# Reading an antibody interface with an ASCH domain-containing protein

The starting design is an antibody Fv, a pair of heavy and light variable domains, modelled against a bacterial ASCH domain-containing protein.

Starting design: VH: QVQLQESGPGLVKPSETLSLTCTVSGGSISSRTSRWGWIRQPPGKGLEWIGSIYASGSTDYNPSLKSRVTISVDTSKNQFSLKMNSMTAADTAVYYCARDQEGDPYSLYYIGFKAFAYWGQGTLVTVSS VL: QSALTQPPSVSGAPGQRVAISCTGSSALIGAGSFVHWYQQLPRTAPKLLIYGSDNRASGVPDRFSGSQSGTSASLVITGLQPEDEADYFCQSYESSISAFVFGTGTKVTVL

Target: MATFELTTHPLAFAHMEGGVKTVFVMPWSTPLSVMSSGDRIEFDDLGSISIGMVKRYPSLDELLEAEGFVNVVPEADDPDHAARLLRTSPGWNQTAERSNGVLAFRVRWAKRKA

Predicted complex (target, then binder):
């Protein structure tokens, strides 16, 4: 089991904690590509999530269709809105997305940090 | 567009307490996505992280400095501060305030890393009698 | 107490390739860890250059690239320019003690 250190918005974490956001997504990168079931992501002082399944898609649009955009971005109105919210993140690497695709991390559980 | 500016005394006597303030402009310190840090650099030497504070008020400190460091936030003034007790000559350094690579507050699915994307200009603090 | 070790200096002529290594324990550079790189020009604050091991920060030229393998990370500058003469620091995060750790620093000299 490995623990990965990232940051996210408190509302996104709350959505994972509440079970409405069941998929966490990142552009592909070498460190993230080795994540597997049972690994964790720790989000600053918010808490952590456990990863169930990791799946790579050639594009964000394909990911959002396959996983269901509401499971990734519950507040989005449609898949295009979901994609725009993700791609405008400061840490979103669009070159990596175009070159290597995106990773879907199925959230097994979320635990808020006491 | 976020800008940070350190302020405080440039000279501190040995054994006294350093107090520095970082004023944030072009953004809100109370943003839920933000982590604010203090890093120092002795002249001609490397960078040393002192500690960080989240908008929640939670803090993390360098274990080697933890016993004498306090970081606080004042959201009404859009500032965060460093207090370091028992200063010695070894604490002479340029002190930087910095903000992590947090997303747009309206981006709910940003990707953030534990890195400092925005830095102040730095302020030299000399510890001398 | 973990450290990130970098060579004290590297040099190259304009147009050449230089590489800066950053090595540490698996707690700092390994599965679950990301390495970030900063450029510090003379008399200026550090500037985030590479984040997440291989992502260029906004405005950073294509000649800068980062990579990570095993317990080592690397910053590569191709087509070295005079303005690249600076100090370069790697940085990671040690989760067990909730600490940011900077590398020892590398001075790049353009000949």
């Amino acid at each position: 089991m490995a623990t990965f250190e990232l940051t996210t918005h408190p509302l996104a974490f709350a959505h994972m904690e509440g079970g409405v956001k069941t998929v966490f997504v990142m552009p592909w990168s070498t460190p993230l590509s080795v994540m597997s079931s049972g690994d964790r992501i720790e989000f600053d002082d918010l808490g952590s999530i456990s990863i169930g399944m990791v799946k790579r898609y050639p594009s964000l649009d394909e990911l959002l269709e396959a996983e269901g955009f509401v499971n990734v971005v519950p507040e989005a109105d449609d898949p295009d809105h979901a994609a725009r919210l993700l791609r405008t993140s400061p840490g979103w690497n669009q070159t990596a997305e175009r070159s290597n695709g995106v990773l879907a991390f199925r959230v097994r559980w979320a635990k808020r940090k006491a | 567009q976020v800008q940070l500016q350190e302020s405080g005394p440039g000279l501190v006597k040995p054994s006294e307490t350093l107090s520095l303030t970082c004023t944030v402009s072009g953004g809100s310190i109370s943003s839920r996505t933000s982590r604010w840090g203090w890093i120092r650099q002795p002249p001609g030497k490397g960078l040393e992280w002192i500690g960080s504070i989240y908008a929640s008020g939670s803090t993390d400190y360098n274990p080697s400095l933890k016993s004498r460091v306090t970081i606080s936030v004042d959201t009404s003034k859009n500032q965060f501060s460093l207090k370091m007790n028992s200063m010695t000559a070894a604490d002479t350094a340029v002190y930087y305030c910095a903000r992590d690579q947090e997303g747009d507050p309206y981006s709910l699915y940003y990707i953030g890393f534990k890195a400092f994307a925005y830095w102040g200009q730095g302020t030299l603090v000399t510890v001398s009698s | 107490q973990s450290a990130l070790t970098q060579p004290p200096s590297v040099s190259g002529a304009p147009g050449q390739r230089v590489a800066i290594s950053c090595t540490g324990s698996s707690a700092l550079i390994g599965a679950g860890s990301f390495v970030h790189w900063y450029q510090q020009l003379p008399r200026t604050a550090p500037k985030l250059l590479i984040y997440g091991s291989d992502n260029r920060a906004s405005g950073v030229p294509d000649r800068f690239s980062g990579s990570q393998s095993g317990t080592s990370a690397s910053l590569v500058i191709t087509g070295l320019q005079p303005e690249d003469e600076a100090d370069y620091f790697c940085q990671s995060y040690e989760s067990s003690i909730s600490a940011f750790v900077f590398g020892t620093g590398t001075k790049v000299t353009v000949l």

Numbering is sequential along each chain, rather than by an antibody scheme. Residues marked heavy or light belong to the binder.

Heavy CDR-H3 lies across the middle of the site, touching the target around Glu5 to His9 and Ser89 to Trp92. The other heavy loops reach target Pro10, Asp44 and Asp45, while light Phe34 rests against target Phe4, Leu6, Pro31 and Leu32. All structures and outcomes here are computed, and none has been confirmed by experiment.

## 1. Heavy Y110S

Heavy Tyr110, in CDR-H3, lies against target Thr8, His9 and Ser89, with hydrogen bonds to Thr8 and Ser89. Where does the Y110S mutant land relative to the starting design?

Result: About on par, by prediction, so the starting design stays. Serine only grazes these residues, while heavy Ile111 trades target Trp92 for Phe24 and heavy Tyr109 gains target Leu85. Such adjustments may make up for the missing ring.

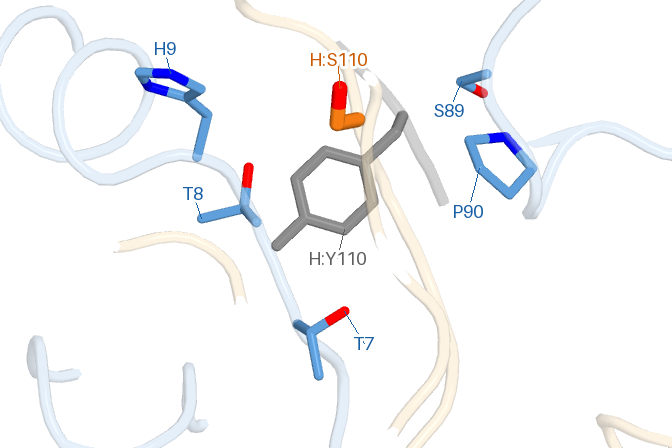
Heavy Y110S near target Thr8, His9 and Ser89, with the old side chain gray, the new one orange and target residues blue. Here and below, any dashes link polar atoms that lie close in one sampled model; the description keeps to bonds found in a majority of the models.

## 2. Heavy G112T/K114R

Further along CDR-H3, heavy Gly112 hydrogen-bonds through its backbone to target Thr7, and heavy Lys114 forms salt bridges with target Glu5 and Asp44. Does G112T/K114R reduce the binder's affinity?

Result: Yes, it is predicted to, and the pair is dropped. The mutant cannot be placed reliably on the target. Branched threonine may crowd the backbone pairing, or arginine may fit the acidic site poorly; the two effects cannot be separated.

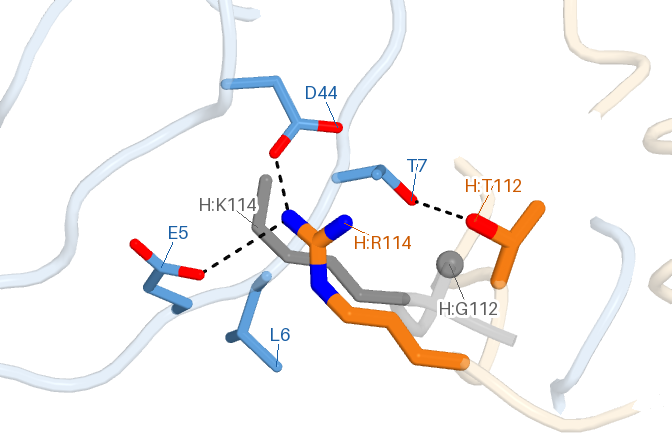
Heavy G112T/K114R with target Glu5, Leu6, Thr7 and Asp44.

## 3. Heavy G103P/K114R

Heavy Gly103, also in CDR-H3, just brushes target Pro90, while heavy Lys114 bridges target Glu5 and Asp44. After G103P/K114R, how well does this binder bind?

Result: Probably less well than before, so neither change stays. Its position on the target is uncertain. Arginine is common to this mutant and the previous one, which makes it a suspect, but proline's restricted backbone could also distort the loop.

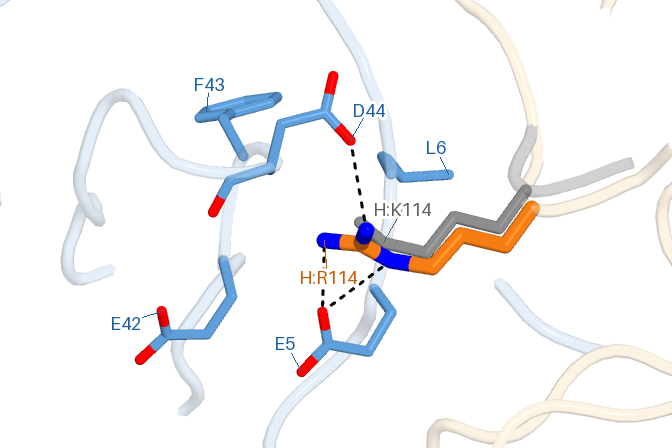
Heavy K114R with target Glu5, Glu42 and Asp44.

## 4. Heavy Q101A/Y109F

In CDR-H3, heavy Gln101 skims target Thr7, Pro90 and Gly91. Heavy Tyr109 nestles among target Ala12, Lys21, Val73 and Pro74 and hydrogen-bonds to His15 and Glu75. Is Q101A/Y109F expected to enhance or reduce affinity?

Result: It is expected to reduce it, and is set aside. No dependable arrangement emerges. Phenylalanine keeps the ring but lacks the hydroxyl for side-chain hydrogen bonds, a plausible cost, although the alanine may contribute too.

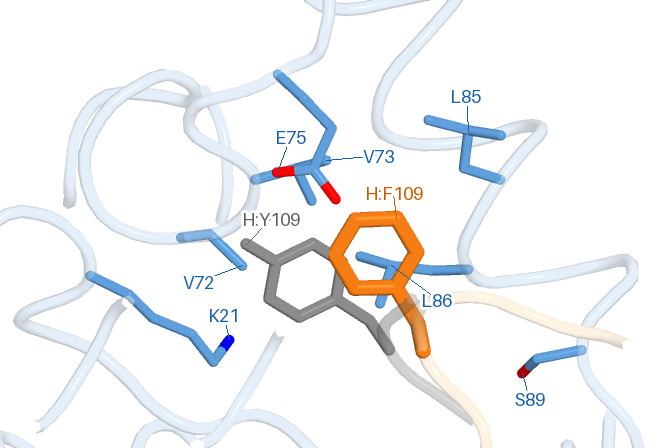
Heavy Y109F among target Lys21, Val73, Glu75 and Leu85.

## 5. Heavy G112E

Heavy Gly112, whose backbone pairs with that of target Thr7, now changes alone. Would the G112E mutant be a stronger or a weaker candidate for binding?

Result: Weaker, the prediction suggests, and glycine stays. The modelled complex is too uncertain to read. Both this mutant and the one carrying threonine fit the idea that such close backbone pairing leaves little room for a side chain.

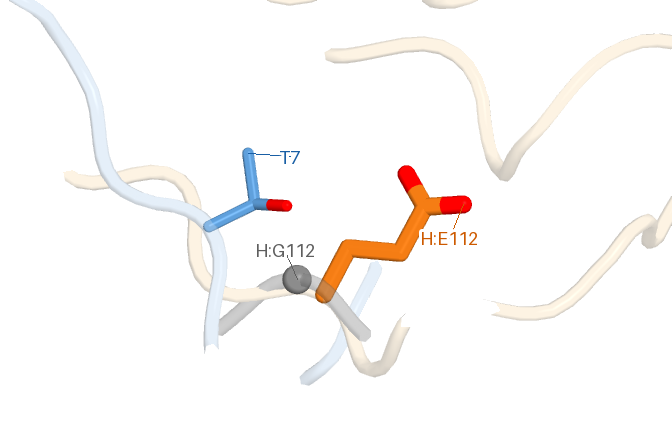
Heavy G112E beside target Thr7.

## 6. Heavy Y109K

Heavy Tyr109 offers a ring to target Ala12 and Val73 and a hydrogen bond to Glu75. Where does the Y109K mutant land relative to the best design so far?

Result: Below it in the prediction, so it is not kept. There is no trustworthy placement to inspect. Lysine could in principle pair with target Glu75, but a flexible, charged chain probably substitutes poorly for a broad ring.

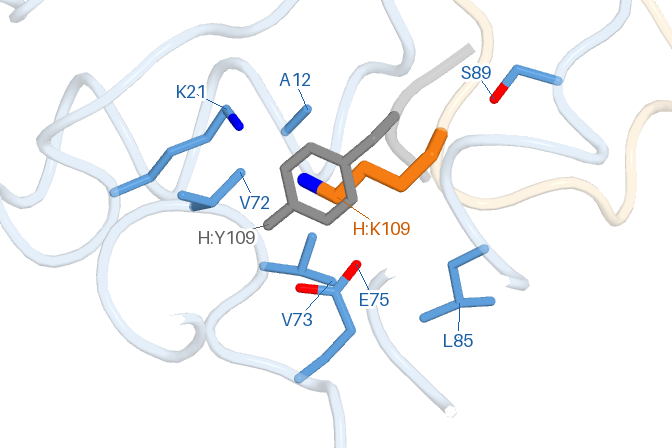
Heavy Y109K with target Ala12, Lys21, Val73 and Glu75.

## 7. Heavy Y109K/light S53L

The same replacement of heavy Tyr109 now comes with a change at light Ser53, a CDR-L2 residue in faint contact with target Pro31. Does heavy Y109K/light S53L reduce affinity?

Result: Yes, predicted affinity falls, and the starting design remains the best so far. Again the binding geometry is unresolved. Whatever nonpolar contact leucine might offer, it apparently cannot offset the lysine.

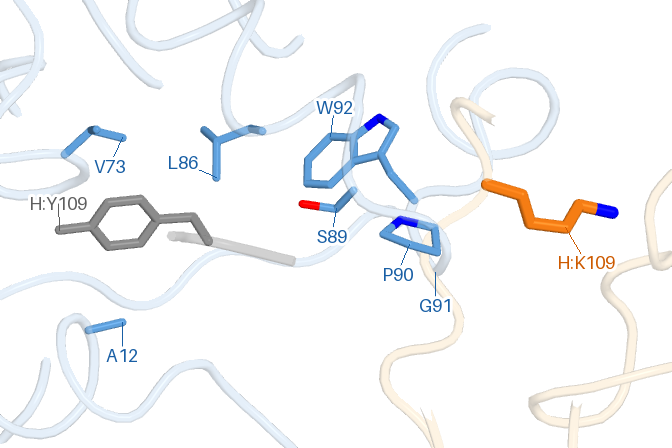
Heavy Y109K, with the mutant laid onto the earlier design's pose, near target Ala12, Val73, Leu86 and Ser89.

## 8. Light Y51Q

Light Tyr51 is a framework residue next to CDR-L2 that only just reaches target Pro90 and Gly91. After Y51Q, how well does this binder bind?

Result: Probably far better than before, and the change is carried forward. Glutamine itself hardly meets target Gly91. Elsewhere, light Asp54 gains hydrogen bonds to target Thr30 and heavy Tyr110 pairs backbones with target His9, though other contacts go, including the hydrogen bond from light Asn55 to target Asn93. Removing the bulky ring may let the neighbouring loops settle more favorably.

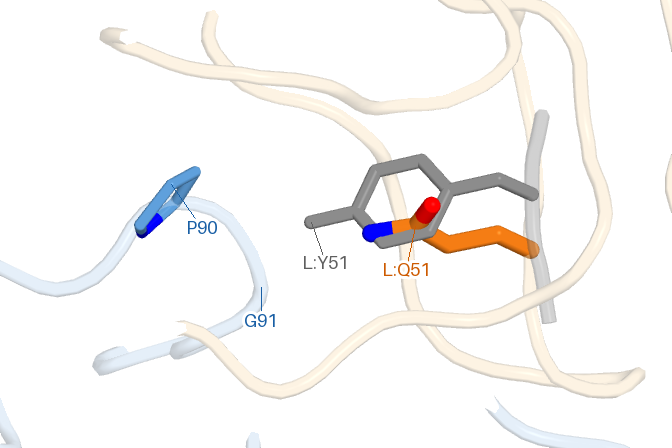
Light Y51Q beside target Pro90 and Gly91.

## 9. Light A31V/N55Q

Light Ala31, in CDR-L1, grazes target Ala2. Light Asn55, in CDR-L2, now hydrogen-bonds to the backbone of target Trp28 and leans on Asn93. Is A31V/N55Q expected to enhance or reduce affinity?

Result: It is expected to enhance it, and both changes are kept. Light Gln55 bonds to the backbones of target Pro27 and Trp28 and touches Ser29, Asn93 and Ala96, while light Val31 remains peripheral. Light Gln51 also gains a hydrogen bond to the backbone of target Gly91. The longer reach of light Gln55 is an appealing explanation, but neither change is tested alone.

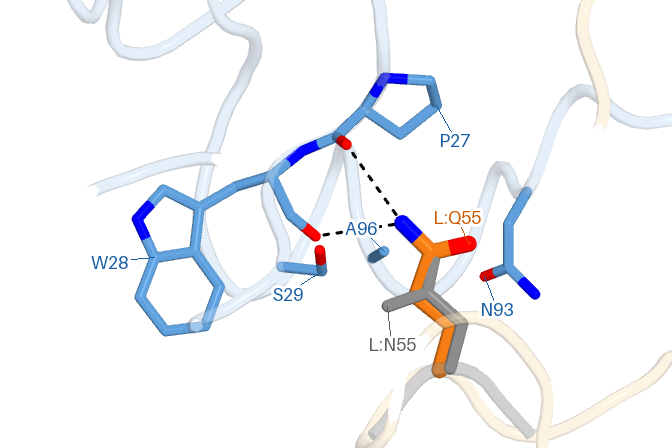
Light N55Q with target Pro27, Trp28, Ser29, Asn93 and Ala96.

## 10. Heavy Y110H

In the best design so far, heavy Tyr110 rests on target Thr7, Thr8, His9 and Pro90. Would the Y110H mutant be a stronger or a weaker candidate?

Result: Neither; it seems equivalent in the prediction, and tyrosine stays. Histidine keeps those neighbours and adds hydrogen bonds with target Thr7, Thr8 and His9. Extra bonds need not bring a net gain, perhaps because polar groups give up bonds to water to form them.

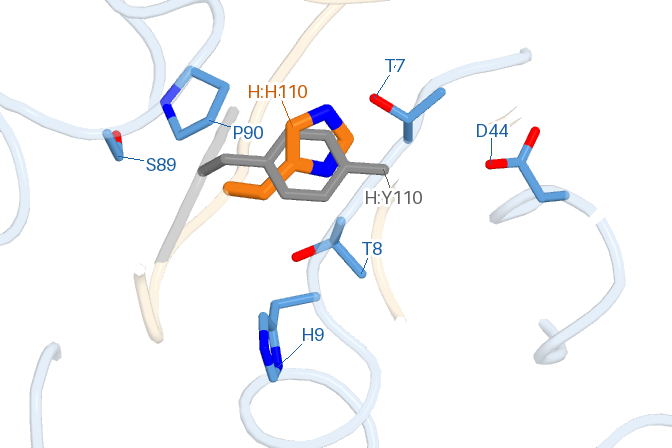
Heavy Y110H near target Thr7, Thr8, His9 and Pro90.

## 11. Heavy E102G

Heavy Glu102 sits in CDR-H3 with no consistent target partner. Where does the E102G mutant land relative to the best design so far?

Result: Above it, as computed, and the change joins the design. Glycine merely brushes target Pro90, so its own contacts do not explain the gain. It may free the loop to bend, or help by removing a negative charge near an acidic part of the target.

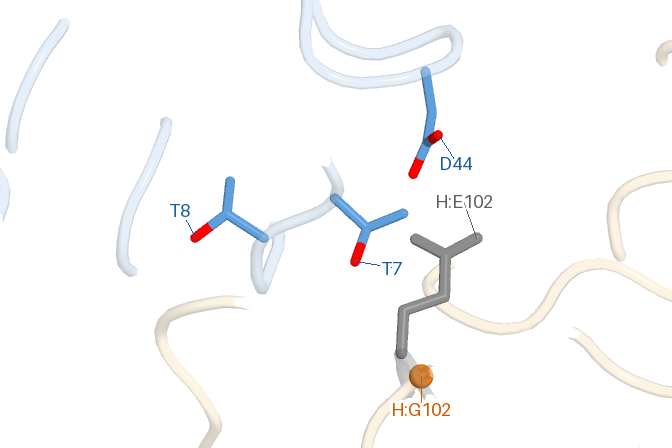
Heavy E102G with target Thr7, Thr8 and Asp44.

## 12. Heavy Y110H

With heavy Gly102 in place, the loop is modelled differently. Heavy Tyr110 now lies among target Ala12, Val73, Leu85 and Leu86 and hydrogen-bonds to Glu75, roughly where heavy Tyr109 sits in the starting design. Does Y110H reduce affinity in this setting?

Result: No, predicted affinity stays about as it is, and the change is not adopted. Histidine lies instead against target Thr8, His9, Ser89 and Pro90, bonding to the backbones of the first two. The loop may have alternative arrangements of similar merit.

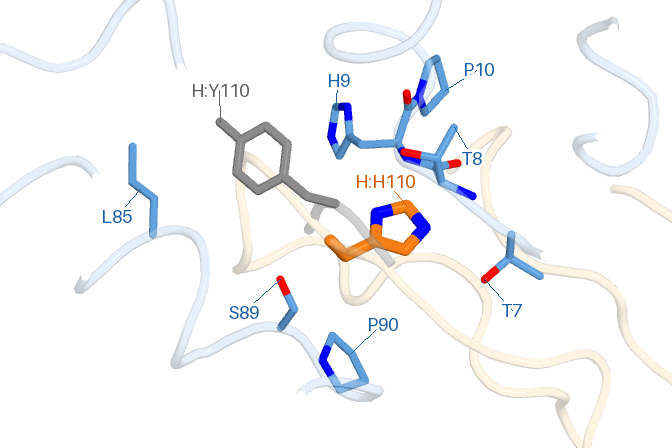
Heavy Y110H with target Thr8, His9, Leu85, Ser89 and Pro90.

## 13. Heavy Y110H/light F100Y

Heavy Tyr110 again starts in the pocket by target Val73 and Glu75, while light Phe100, in CDR-L3, has no lasting contact with the target. After heavy Y110H/light F100Y, how well does this binder bind?

Result: Probably about as well as before, so the design is unchanged. Histidine again hydrogen-bonds to target Thr8 and His9. Light Tyr100 finds no regular target partner either, which may be why its added hydroxyl seems to matter little.

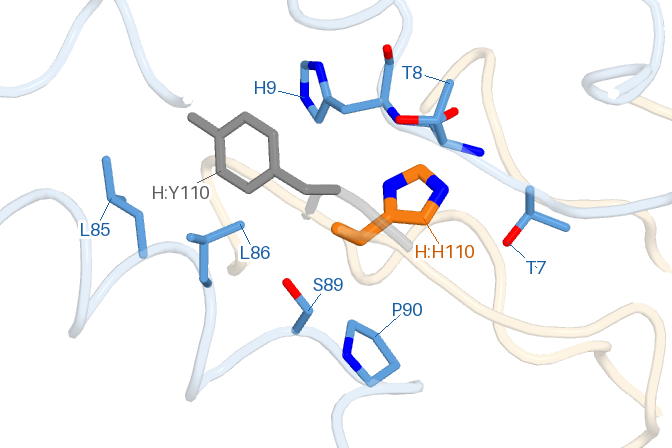
Heavy Y110H among target Thr7, Thr8, His9, Leu85 and Pro90.

## 14. Heavy R35S/K114V

Heavy Arg35, in CDR-H1, forms a salt bridge with target Asp44. Heavy Lys114 pairs with target Glu5 and Asp44 and lies along Leu6. Is R35S/K114V expected to enhance or reduce affinity?

Result: It is expected to reduce it sharply, and is discarded. No credible complex is obtained. Losing both positive charges probably leaves the acidic patch without partners, though each change's share is unknown.

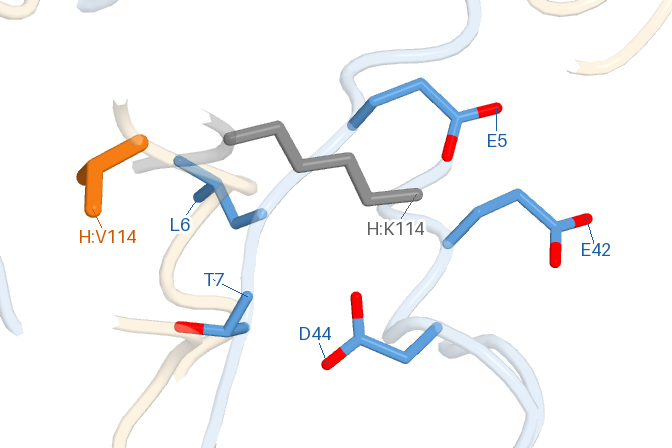
Heavy K114V, with the mutant laid onto the earlier design's pose, near target Glu5, Leu6 and Asp44.

## 15. Light Q51Y

Light Gln51 hydrogen-bonds to the backbone of target Gly91, and this change restores the original tyrosine in a design that has since altered around it. Would the Q51Y mutant be a stronger or a weaker candidate?

Result: Weaker, it seems from the prediction, so glutamine stays. Tyrosine presses against target Gly91 without the hydrogen bond, and light Ser53 and Asp54 lose their packing against target Pro31 and Ser29, respectively. This supports the inference that the ring hinders the seating of CDR-L2.

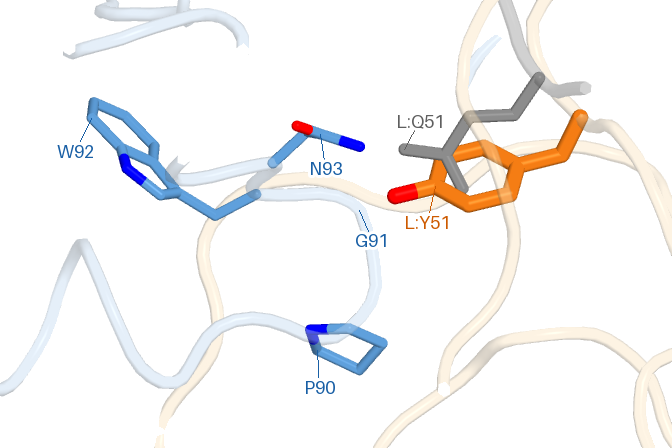
Light Q51Y beside target Pro90, Gly91, Trp92 and Asn93.

## 16. Heavy D100S

Heavy Asp100, near the base of CDR-H3, sits close to target Asp44, which is also negative. Where does the D100S mutant land relative to the best design so far?

Result: Below it, by prediction, and aspartate is retained. Serine makes no stable target contact. Heavy Arg35 loses its salt bridge to target Asp44, and heavy Thr33 and Lys114 slip from target His9 and Leu6, respectively. The aspartate may organize the binder's positive side chains, a benefit that could outweigh the repulsion.

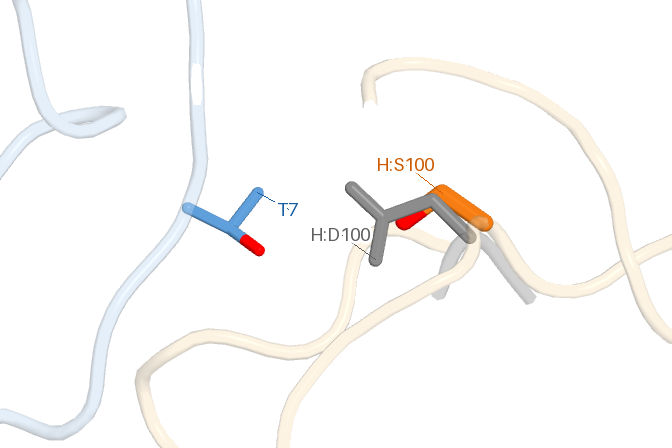
Heavy D100S with target Thr7.

## 17. Heavy T33S

Heavy Thr33, in CDR-H1, rests against target His9 and Pro10. Does T33S reduce affinity?

Result: No, modelled affinity is about the same, and threonine stays. Serine keeps target Pro10 but loses His9, suggesting that this particular contact contributes little.

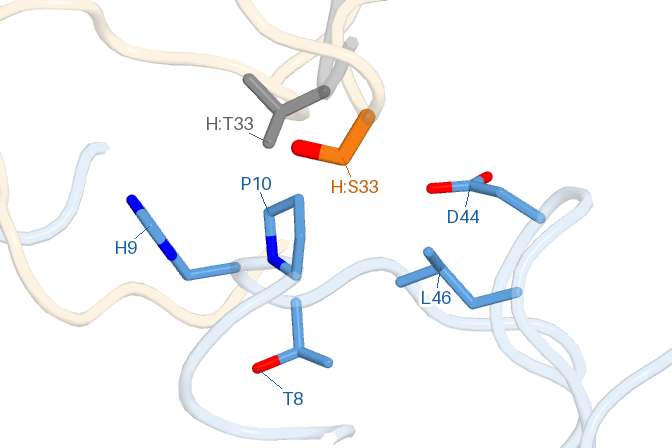
Heavy T33S near target Thr8, His9 and Pro10.

## What does this target want from a binder?

The best design overall carries heavy E102G and light A31V/Y51Q/N55Q. It is predicted to bind far better than the start, and its interface is modelled with confidence.

Final design: VH: QVQLQESGPGLVKPSETLSLTCTVSGGSISSRTSRWGWIRQPPGKGLEWIGSIYASGSTDYNPSLKSRVTISVDTSKNQFSLKMNSMTAADTAVYYCARDQGGDPYSLYYIGFKAFAYWGQGTLVTVSS VL: QSALTQPPSVSGAPGQRVAISCTGSSALIGVGSFVHWYQQLPRTAPKLLIQGSDQRASGVPDRFSGSQSGTSASLVITGLQPEDEADYFCQSYESSISAFVFGTGTKVTVL

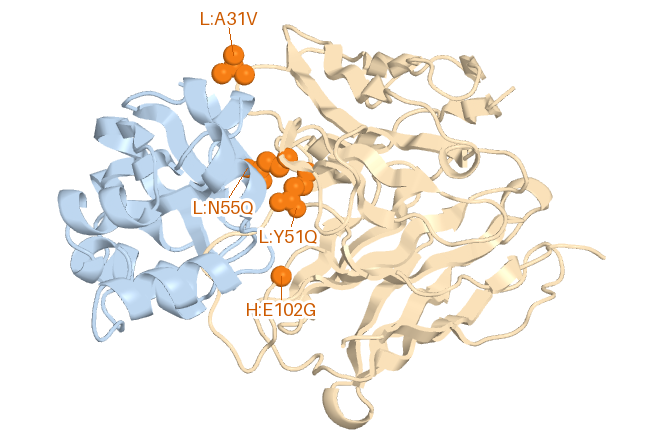
The whole final complex, with the target pale blue, the binder pale orange and side chains that differ from the start as orange spheres.

The predictions favor a CDR-H3 that lies close along the target's backbone, with heavy Gly112 against target Thr7 and nonpolar heavy Ile111 and Phe113 around target Met26. They favor tyrosine at heavy 109, although its modelled location varies, and glycine over glutamate at heavy 102. Heavy 110 is more forgiving, accepting serine or histidine where tried. Target Glu5 and Asp44 appear to want positive partners, supplied by heavy Arg35 and Lys114, with heavy Asp100 as a possible support.

On the light side, Phe34 covers a nonpolar patch, and the predictions favor glutamine over tyrosine at light 51. Light Val31 and Gln55 are favored as a pair, with the glutamine bonding to the backbone of target Pro27 and Trp28.

The predictions argue against bulk at heavy 112, lysine at heavy 109 and stripping the positive pair, and they give no support to arginine at heavy 114. They also caution against removing an apparent charge conflict before asking what that residue holds in place.